Tuning an antibody against pyrimidine/purine nucleoside phosphorylase

The target is pyrimidine/purine nucleoside phosphorylase from Leptothrix cholodnii. Its site consists of beta strands and adjoining loops, met by both chains of an antibody Fv. All structures and binding effects here are computed, and only experiments could confirm them.

Target sequence: MTDSIAATINTRANVYFDGKCVSHGITLADGTKKSVGVILPATLTFNTGAPEVMETVAGSCSIKLAGSDSWQSYGPGERFDVPGQSSFEIKVEGEPYHYICHFG

Starting antibody: VH: QVQLVQSGAEVKKPGASVKVSCKAFGYTSKVDDVHWVRQAPGQGLEWVGWIINYIGLTNYAQKFQGRVTMTRDTSISTAYMELSRLRSDDTAVYYCARVDPRKESVELKIYWGQGTMVTVSS VL: DIQMTQSPSSVSASVGDRVTIACRASQSKKLYVNWYQQRPGKAPQLLIYASSVLASGVPSRFSGSGSGTDFTLTINSLQPEDFATYYCQQAFSLDITFGGGTKLEIK

Folding the sequences together gives this model.
């Protein structure tokens, strides 16, 4: 489980769904680029361009990928893959969901 | 509504470079990703790479590594693809495609530019 | 790299026919496949994503199915506007790949 990362942070946030999801792009010392973010309690649909791997840092979520009939739950330290040029639903209940988005 | 407009057709000699632009019009999210896809005359679609606009991260198909550079200028909603050391088999229509992540419904939309013909001949 | 092999490369059919186009991935499990329609001289358009989900505005005569390495696009009751080239695409891995295409021609 990743509690902190040393990185250069894009100070301009990405704000989605009227603030229910906020993220920042980050660049690690080796040039690796990721994003870190938070999703407040809500059920949201995200469309994807590039393939992603979501790592849960704190809180939990439930995910339903496009084409799937079932929800899968993820807690701290767990990861899930999201295909590019597709979509997924994410449900956050109770406490905010904190994540790292990997692009590889 | 969102529209992608690409730069005009280009004729280049082998060994040159070309830079194709793709400008978005109409409101969409500024956090979308841009894919570049090409199609040689009479051939199928070939993925060239993607760029994630807000962080500038790129990923290129293996055959283009070292010859392609994808960039963007988010202040004018424009993505760029530059292909260097051109060969005759780079002759193709080059398309940009953008996913709009702004949807509150489960509806996926992919917007395509009109394509840019790049002809490489001596 | 995941290679996508489409078959057939072309098919001739009549209005009203049922047409099935196959796409096979060279490897992988839990792969999802998108399908694109391309009319002559036009950019491709998303038809199906996540193997089976119809994109916005796509008629219900189109359907997608498959899992593992084998995926299909089916057009029930072919219409005149369906004569086009169809491409499958995998976008699950970092490197995006298309199938070779299937040209659907009027008989």
């Amino acid at each position: 489980m990743t509690d902190s990362i040393a990185a250069t942070i894009n100070t301009r946030a990405n704000v989605y769904f009227d603030g229910k999801c906020v993220s920042h792009g980050i660049t690690l010392a080796d040039g690796t680029k990721k994003s870190v973010g938070v999703i407040l309690p809500a059920t949201l649909t995200f469309n994807t361009g590039a393939p992603e791997v979501m790592e849960t840092v704190a809180g939990s979520c439930s995910i339903k990928l496009a084409g799937s009939d079932s929800w899968q739950s993820y807690g701290p330290g767990e990861r899930f893959d999201v295909p590019g040029q597709s979509s997924f639903e994410i449900k956050v209940e109770g406490e905010p969901y904190h994540y790292i988005c990997h692009f590889g | 509504q969102v529209q992608l407009v690409q730069s005009g057709a280009e004729v280049k000699k082998p060994g040159a470079s070309v830079k194709v632009s793709c400008k978005a019009f109409g409101y969409t999210s500024k956090v979308d990703d841009v894919h570049w896809v090409r199609q040689a005359p009479g051939q199928g679609l070939e993925w060239v790479g993607w760029i994630i606009n807000y962080i500038g991260l790129t990923n290129y198909a293996q055959k283009f590594q070292g010859r392609v550079t994808m960039t963007r200028d988010t202040s004018i909603s424009t993505a760029y693809m530059e292909l260097s050391r051109l060969r005759s088999d780079d002759t193709a229509v080059y398309y940009c495609a953008r996913v709009d992540p702004r949807k509150e419904s489960v509806e996926l939309k992919i917007y395509w530019g009109q394509g840019t013909m790049v002809t490489v001949s001596s | 790299d995941i290679q996508m092999t489409q078959s057939p490369s072309s098919v001739s059919a009549s209005v009203g026919d049922r047409v099935t186009i196959a796409c096979r991935a060279s490897q992988s499990k839990k792969l999802y496949v998108n399908w694109y329609q391309q009319r002559p001289g036009k950019a491709p358009q998303l038809l199906i994503y996540a193997s089976s989900v119809l994109a916005s505005g796509v008629p219900s005569r189109f359907s997608g199915s498959g899992s593992g390495t084998d995926f299909t696009l089916t057009i029930n009751s072919l219409q005149p506007e369906d004569f086009a080239t169809y491409y499958c695409q995998q976008a699950f891995s970092l490197d995006i790949t298309f199938g070779g295409g299937t040209k659907l021609e009027i008989k």

H: and L: mark the antibody's heavy and light chains, each numbered sequentially; residues without a prefix belong to the target. Each design is compared with the parent sequence, the best one so far.

1. What does H:E104Q do in CDR-H3, where the glutamate rests against F17 near the like-charged D18? Prediction: The swap is predicted to be tolerated, and the parent sequence stays. Glutamine keeps the F17 contact and removes the charge, which suggests that any repulsion from D18 costs little.

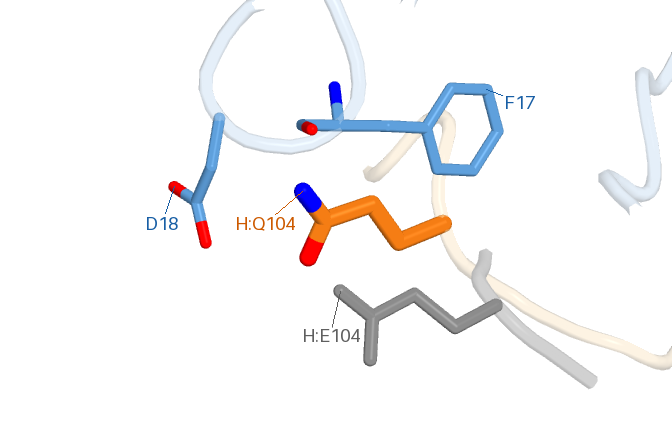
H:E104Q beside F17 and D18, with the old side chain gray, the new one orange and target residues blue. The close-ups each come from a single predicted structure, whose polar contacts are dashed; the text counts only contacts that most of the models share.

2. H:S105, also in CDR-H3, only grazes T45. Does H:S105N make a difference? Prediction: Computed binding is about the same, so serine remains. Asparagine is just as marginal against T45 and apparently finds no partner for its amide.

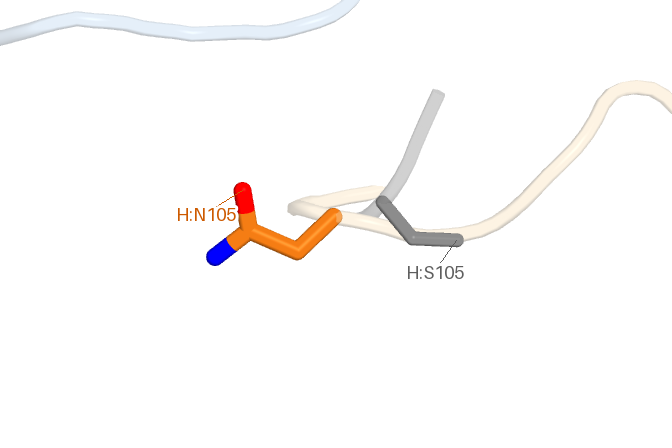
H:S105N, with no target residue near enough to be drawn.

3. In CDR-H2, H:W50 lies against A50. What follows from shrinking it with H:W50V? Prediction: Predicted binding barely moves, and the swap is not kept. Valine scarcely reaches A50, H:I55 loses its packing with G25 and K33, and H:V99 leaves Q85. These particular contacts seem dispensable.

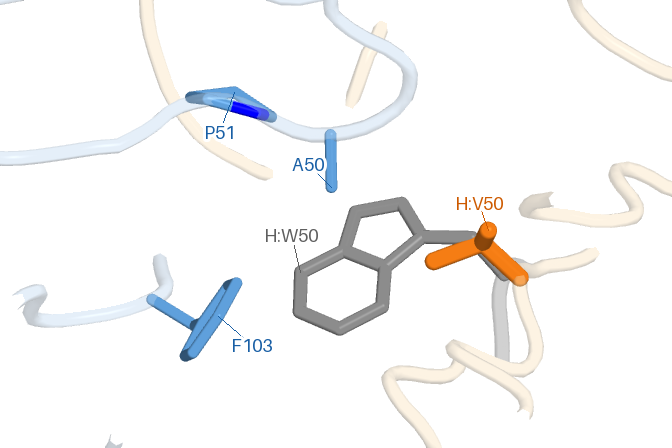
H:W50V with target residues A50, P51 and F103.

4. H:I52 in CDR-H2 sits against both A50 and F103. How does the longer, more flexible side chain of H:I52M fare? Prediction: Predicted binding is weaker, so isoleucine stays. Methionine holds F103 but loses A50, and H:I55 comes away from G25. H:Y54 gains hydrogen bonds to the backbones of R12 and G25, but these apparently cannot make up for the fit of the branched isoleucine.

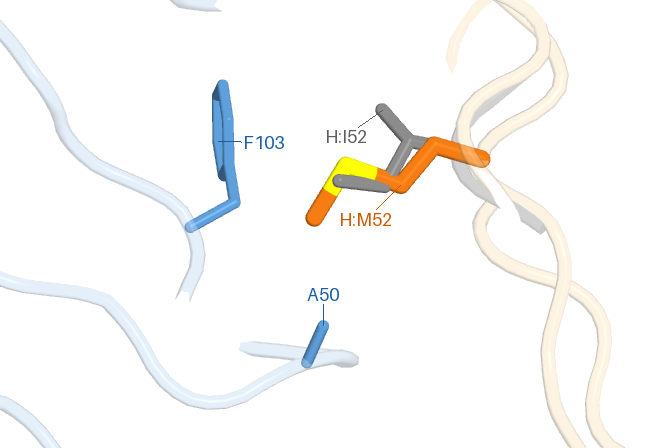
H:I52M shown with A50 and F103.

5. H:I55 in CDR-H2 contacts G25, K33 and F103, and its backbone hydrogen-bonds to K33. What if H:I55N makes it polar? Prediction: The swap is predicted to be neutral and is not adopted. Asparagine retains both the bond and the packing with K33, but gives up G25 and F103. H:I52 also loses A50, and H:V99 loses Q85. The surviving hold on K33 may be enough to keep the loop seated.

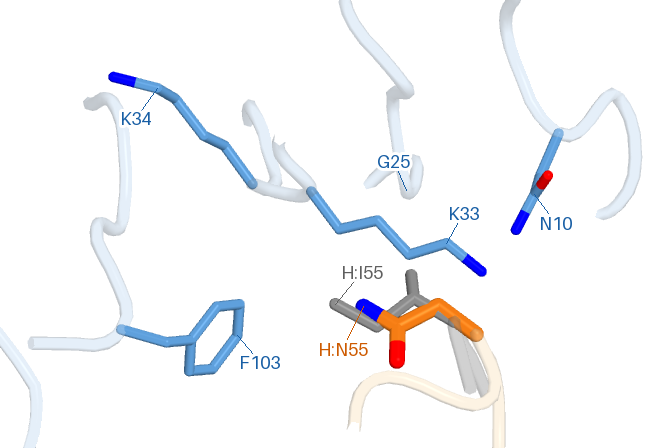
H:I55N among N10, G25, K33, K34 and F103.

6. What happens when H:I52F puts an aromatic ring where isoleucine meets A50 and F103? Prediction: This swap is predicted to impair binding and is discarded. Like methionine, phenylalanine keeps only F103, and H:I55 again loses G25. Hydrophobicity alone seems insufficient here, with shape probably mattering too.

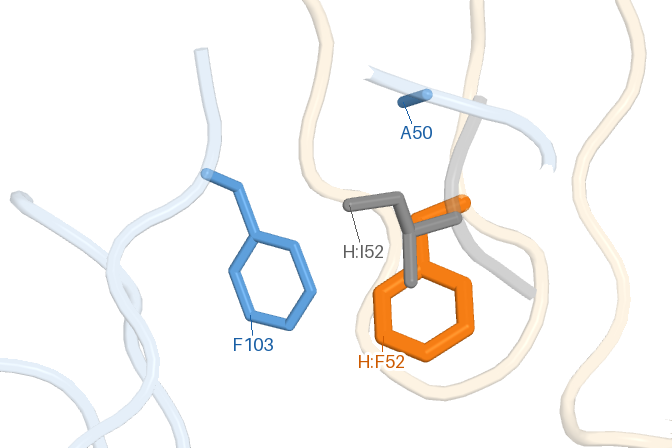
H:I52F next to A50 and F103.

7. In CDR-L3, H:I52's surroundings give way to the target's last residue, G104, which L:L94 touches. What does a ring do there, in L:L94F? Prediction: Predicted binding is stronger, and this design becomes the parent sequence. Phenylalanine keeps G104 and adds P51, V53 and F103. Its broad, flat ring probably covers a nonpolar patch that leucine cannot span.

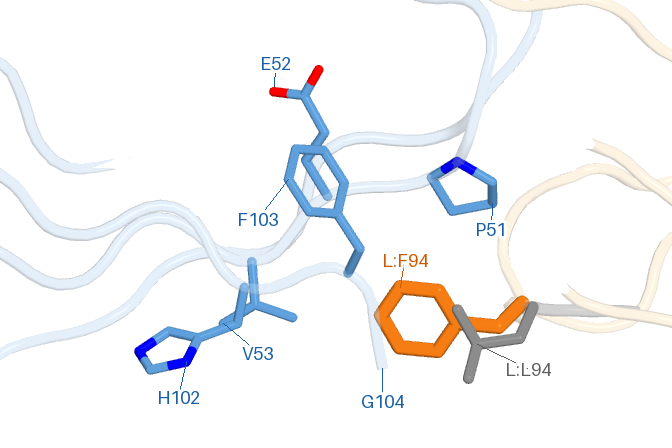
L:L94F with P51, E52, V53, H102, F103 and G104.

8. How does H:I52P, placing proline in CDR-H2, compare with the isoleucine against A50 and F103? Prediction: Predicted binding is far weaker, and the parent sequence stands. Proline makes no lasting target contact. H:Y54 also loses its packing with N14 and S35, and H:I55 its backbone bond to K33. Proline restricts the backbone and lacks an amide hydrogen, so it likely distorts the loop beyond its own position.

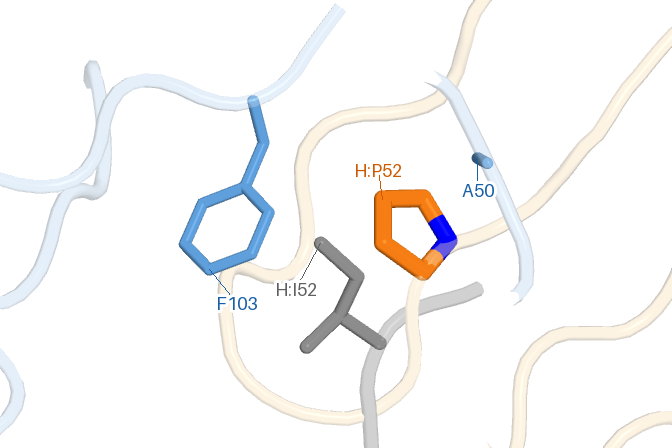
H:I52P alongside A50 and F103.

9. L:A91 in CDR-L3 nestles against G84, their backbones joined by a hydrogen bond. What comes of L:A91N? Prediction: Modelled binding is essentially level, so alanine stays. Asparagine preserves both interactions and adds a side-chain hydrogen bond to the G84 backbone. That bond may only repay the cost of stripping water from the amide.

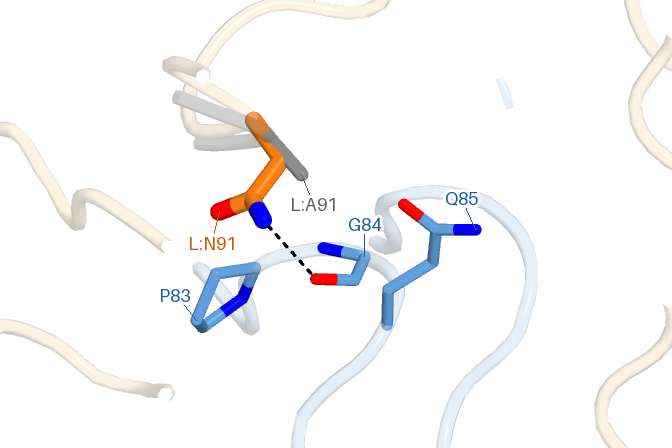
L:A91N beside P83, G84 and Q85.

10. In the current parent sequence, H:E107 of CDR-H3 just brushes N47. Does H:E107H change matters? Prediction: It is predicted to be tolerated, without displacing the parent. Histidine has no steady partner on the target, although H:V99 now meets N47 and the H:D100 backbone bonds to it. The side chain at this position appears to contribute little.

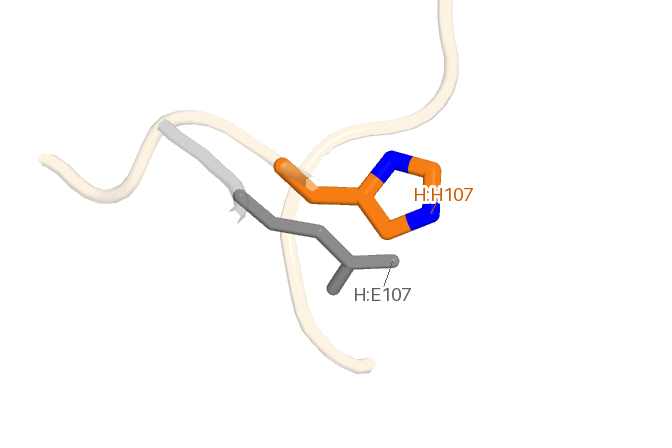
H:E107H, with no target residue within drawing range.

11. H:R102, in the same loop, makes only glancing contact with N47. What is the effect of trimming it with H:R102A? Prediction: Expected binding is much the same, and arginine is retained. Alanine settles against F17 and F46, H:D33 gains a bond to the G49 backbone, and H:V99 reaches N47. The contacts do not explain why these additions bring no benefit.

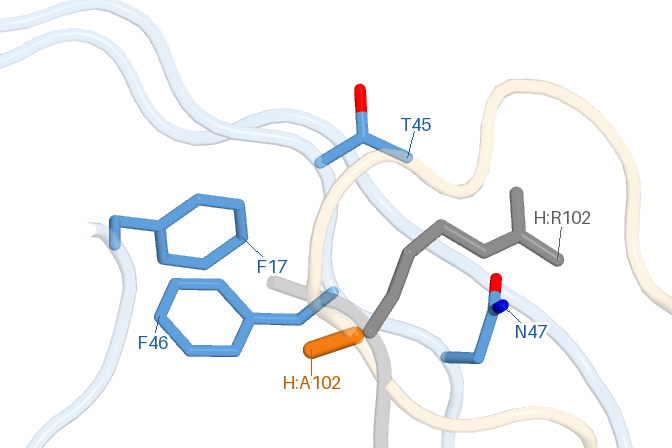
H:R102A with F17, T45, F46 and N47.

12. What does H:I55W do in place of the isoleucine that touches G25, K33 and F103 and bonds through its backbone to K33? Prediction: Tryptophan is predicted to diminish binding and is not carried forward. It contacts G25, K33 and S35, but loses F103 and the backbone bond, while H:Y54 stops packing against S35. The bulky indole may push the loop out of place. Since asparagine loses F103 without penalty, the broken bond or the disturbed tyrosine is the likelier cause.

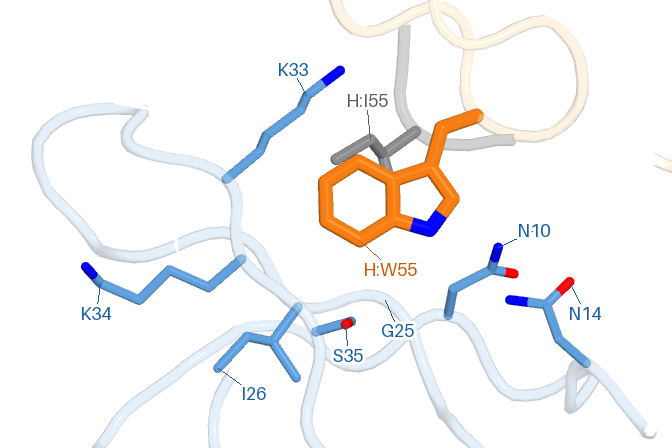
H:I55W among N10, N14, G25, I26, K33, K34 and S35.

13. L:F92 in CDR-L3 leans on D81. Does the hydroxyl added by L:F92Y matter? Prediction: There is no clear change in predicted binding, and phenylalanine stays. Tyrosine keeps the contact and hydrogen-bonds to D81. Water may already satisfy that carboxylate about equally well.

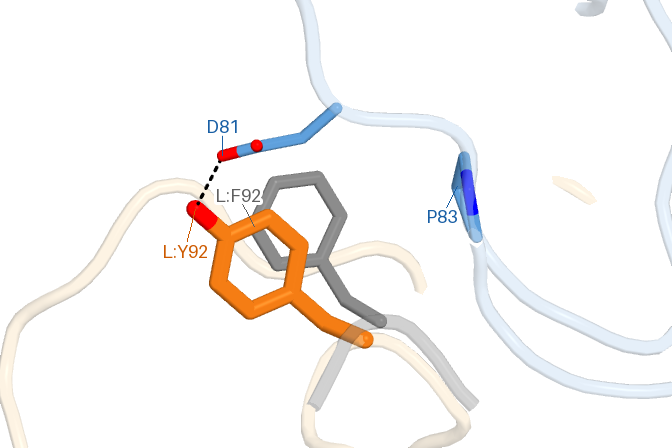
L:F92Y near D81 and P83.

14. H:D33 in CDR-H1 contacts G49 and hydrogen-bonds to the A50 backbone. How does H:D33W fare? Prediction: The swap is predicted to be damaging, so aspartate remains. Tryptophan lies against G49 and A50 without the hydrogen bond. Packing also disappears between H:I52 and A50, H:Y54 and S35, and L:I96 and P51. A small acceptor probably suits this stretch of target backbone, whereas a large ring unsettles its neighbours.

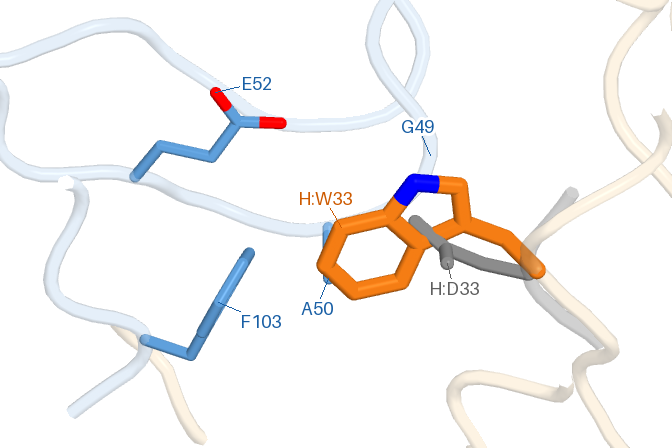
H:D33W with G49, A50, E52 and F103.

15. H:I55L moves the branch point of the side chain that meets G25, K33 and F103, at a residue whose backbone bonds to K33. What is the result? Prediction: Leucine is predicted to improve binding, and it joins L:L94F in the parent sequence. It preserves all those interactions and also reaches K34. Branching farther from the backbone plausibly extends the packing without the disruption seen with tryptophan.

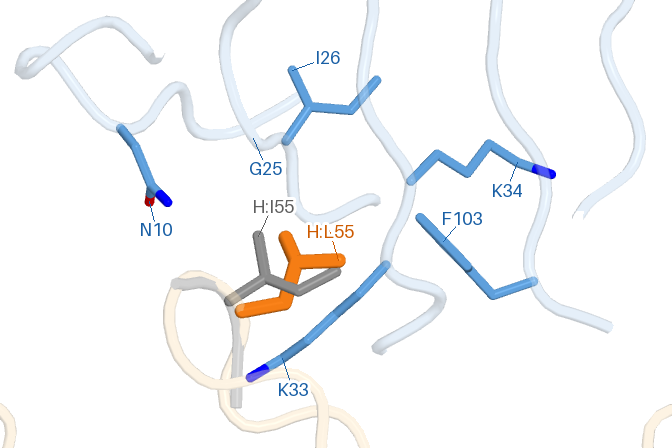
H:I55L amid N10, G25, I26, K33, K34 and F103.

16. H:P101 in CDR-H3 has no consistent contact with the target. What happens with H:P101I? Prediction: Predicted binding is weaker, and proline is kept. Isoleucine meets N47 and T48, H:D33 bonds to the G49 backbone, and H:L108 reaches Q85. However, H:Y54 loses its backbone bond to N10 and its contact with G25, and H:V99 leaves T48. Proline may serve indirectly, holding CDR-H3 in a shape that suits the rest of the interface.

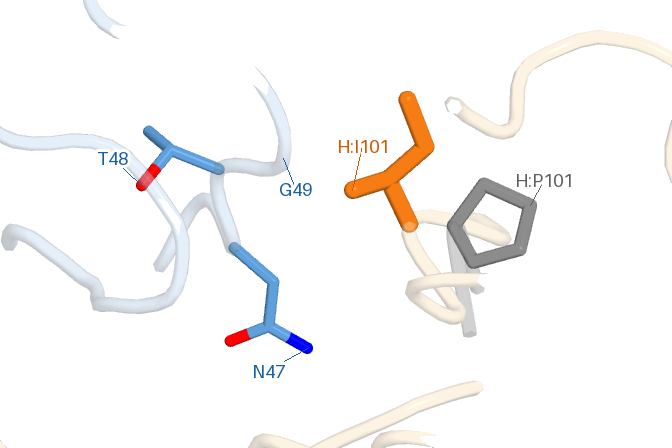
H:P101I beside N47, T48 and G49.

17. With H:I55L in place, L:F92 rests on both D81 and P83. How does L:F92Y behave in this setting? Prediction: Once more it is predicted to be neutral and is left out. Tyrosine contacts and hydrogen-bonds to D81 but loses P83, so the bond again seems to offer little net gain.

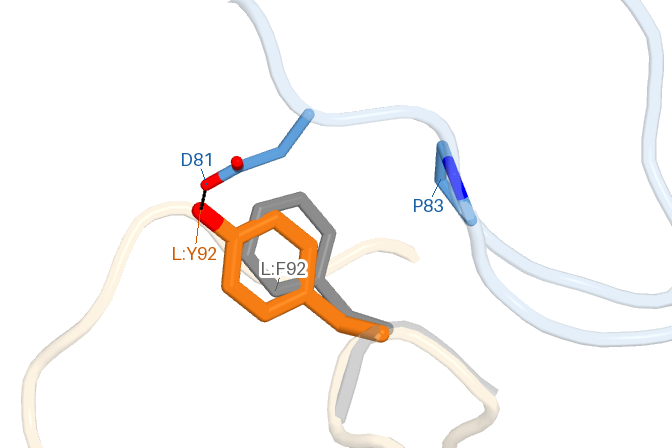
L:F92Y shown with target residues D81 and P83.

18. L:S52 in CDR-L2 hardly reaches G67. What does the longer, positively charged side chain of L:S52K do? Prediction: The swap is predicted to be tolerated, leaving the parent sequence unchanged. Lysine lies against G67 and bonds to its backbone, while H:K103 loses N47 and L:F92 loses P83. Those losses, or the cost of ordering a flexible lysine, may cancel the gain.

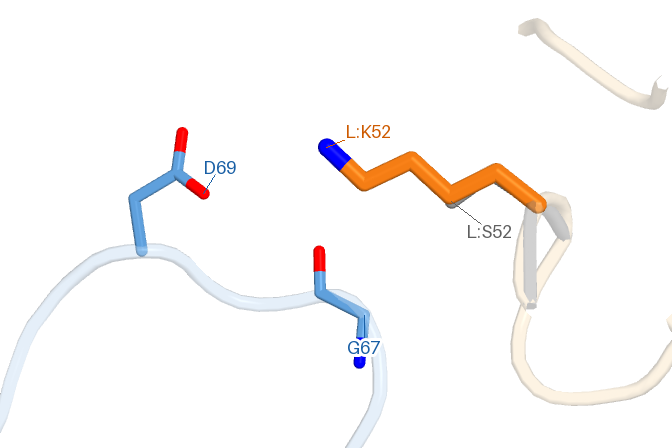
L:S52K near G67 and D69.

The best design overall carries H:I55L/L:L94F. Its predicted binding is stronger than that of the starting antibody, and its interface is modelled with moderate confidence.

Final antibody: VH: QVQLVQSGAEVKKPGASVKVSCKAFGYTSKVDDVHWVRQAPGQGLEWVGWIINYLGLTNYAQKFQGRVTMTRDTSISTAYMELSRLRSDDTAVYYCARVDPRKESVELKIYWGQGTMVTVSS VL: DIQMTQSPSSVSASVGDRVTIACRASQSKKLYVNWYQQRPGKAPQLLIYASSVLASGVPSRFSGSGSGTDFTLTINSLQPEDFATYYCQQAFSFDITFGGGTKLEIK

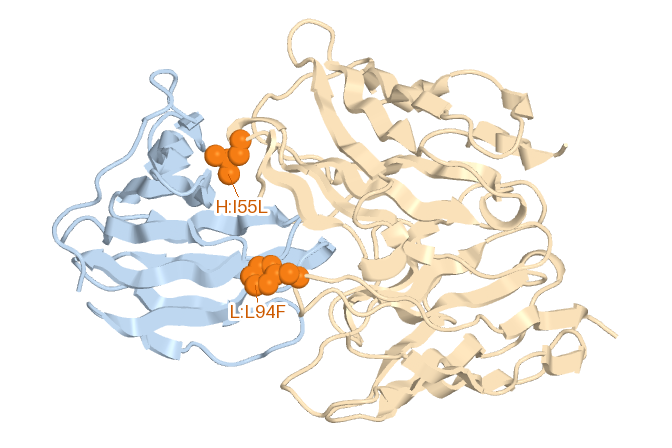
The whole final complex, with the target pale blue, the antibody pale orange and the side chains changed by H:I55L/L:L94F as orange spheres.

For this target, the predictions favor well-fitted nonpolar side chains around F103. These are an aromatic ring at L:F94 to cover P51, V53, F103 and G104, leucine at H:L55 to reach G25, K33, K34 and F103 while keeping its backbone bond, and the compact, branched H:I52. In the same loop, H:Y54 lies against N14 and S35, and several designs with weaker predicted binding disturb it.

The models also favor a small hydrogen-bond acceptor at H:D33, facing the A50 backbone, and proline at H:P101. Q85 is held by hydrogen bonds from L:N34, L:Y36 and L:Q89, although no swap tests those positions.

The predictions argue against tryptophan in place of H:D33 or H:L55, and against methionine, phenylalanine and especially proline in place of H:I52. Extra hydrogen bonds to G67, D81 or G84 bring no predicted benefit. What they favor is broader packing that leaves the existing backbone bonds and neighbouring contacts intact.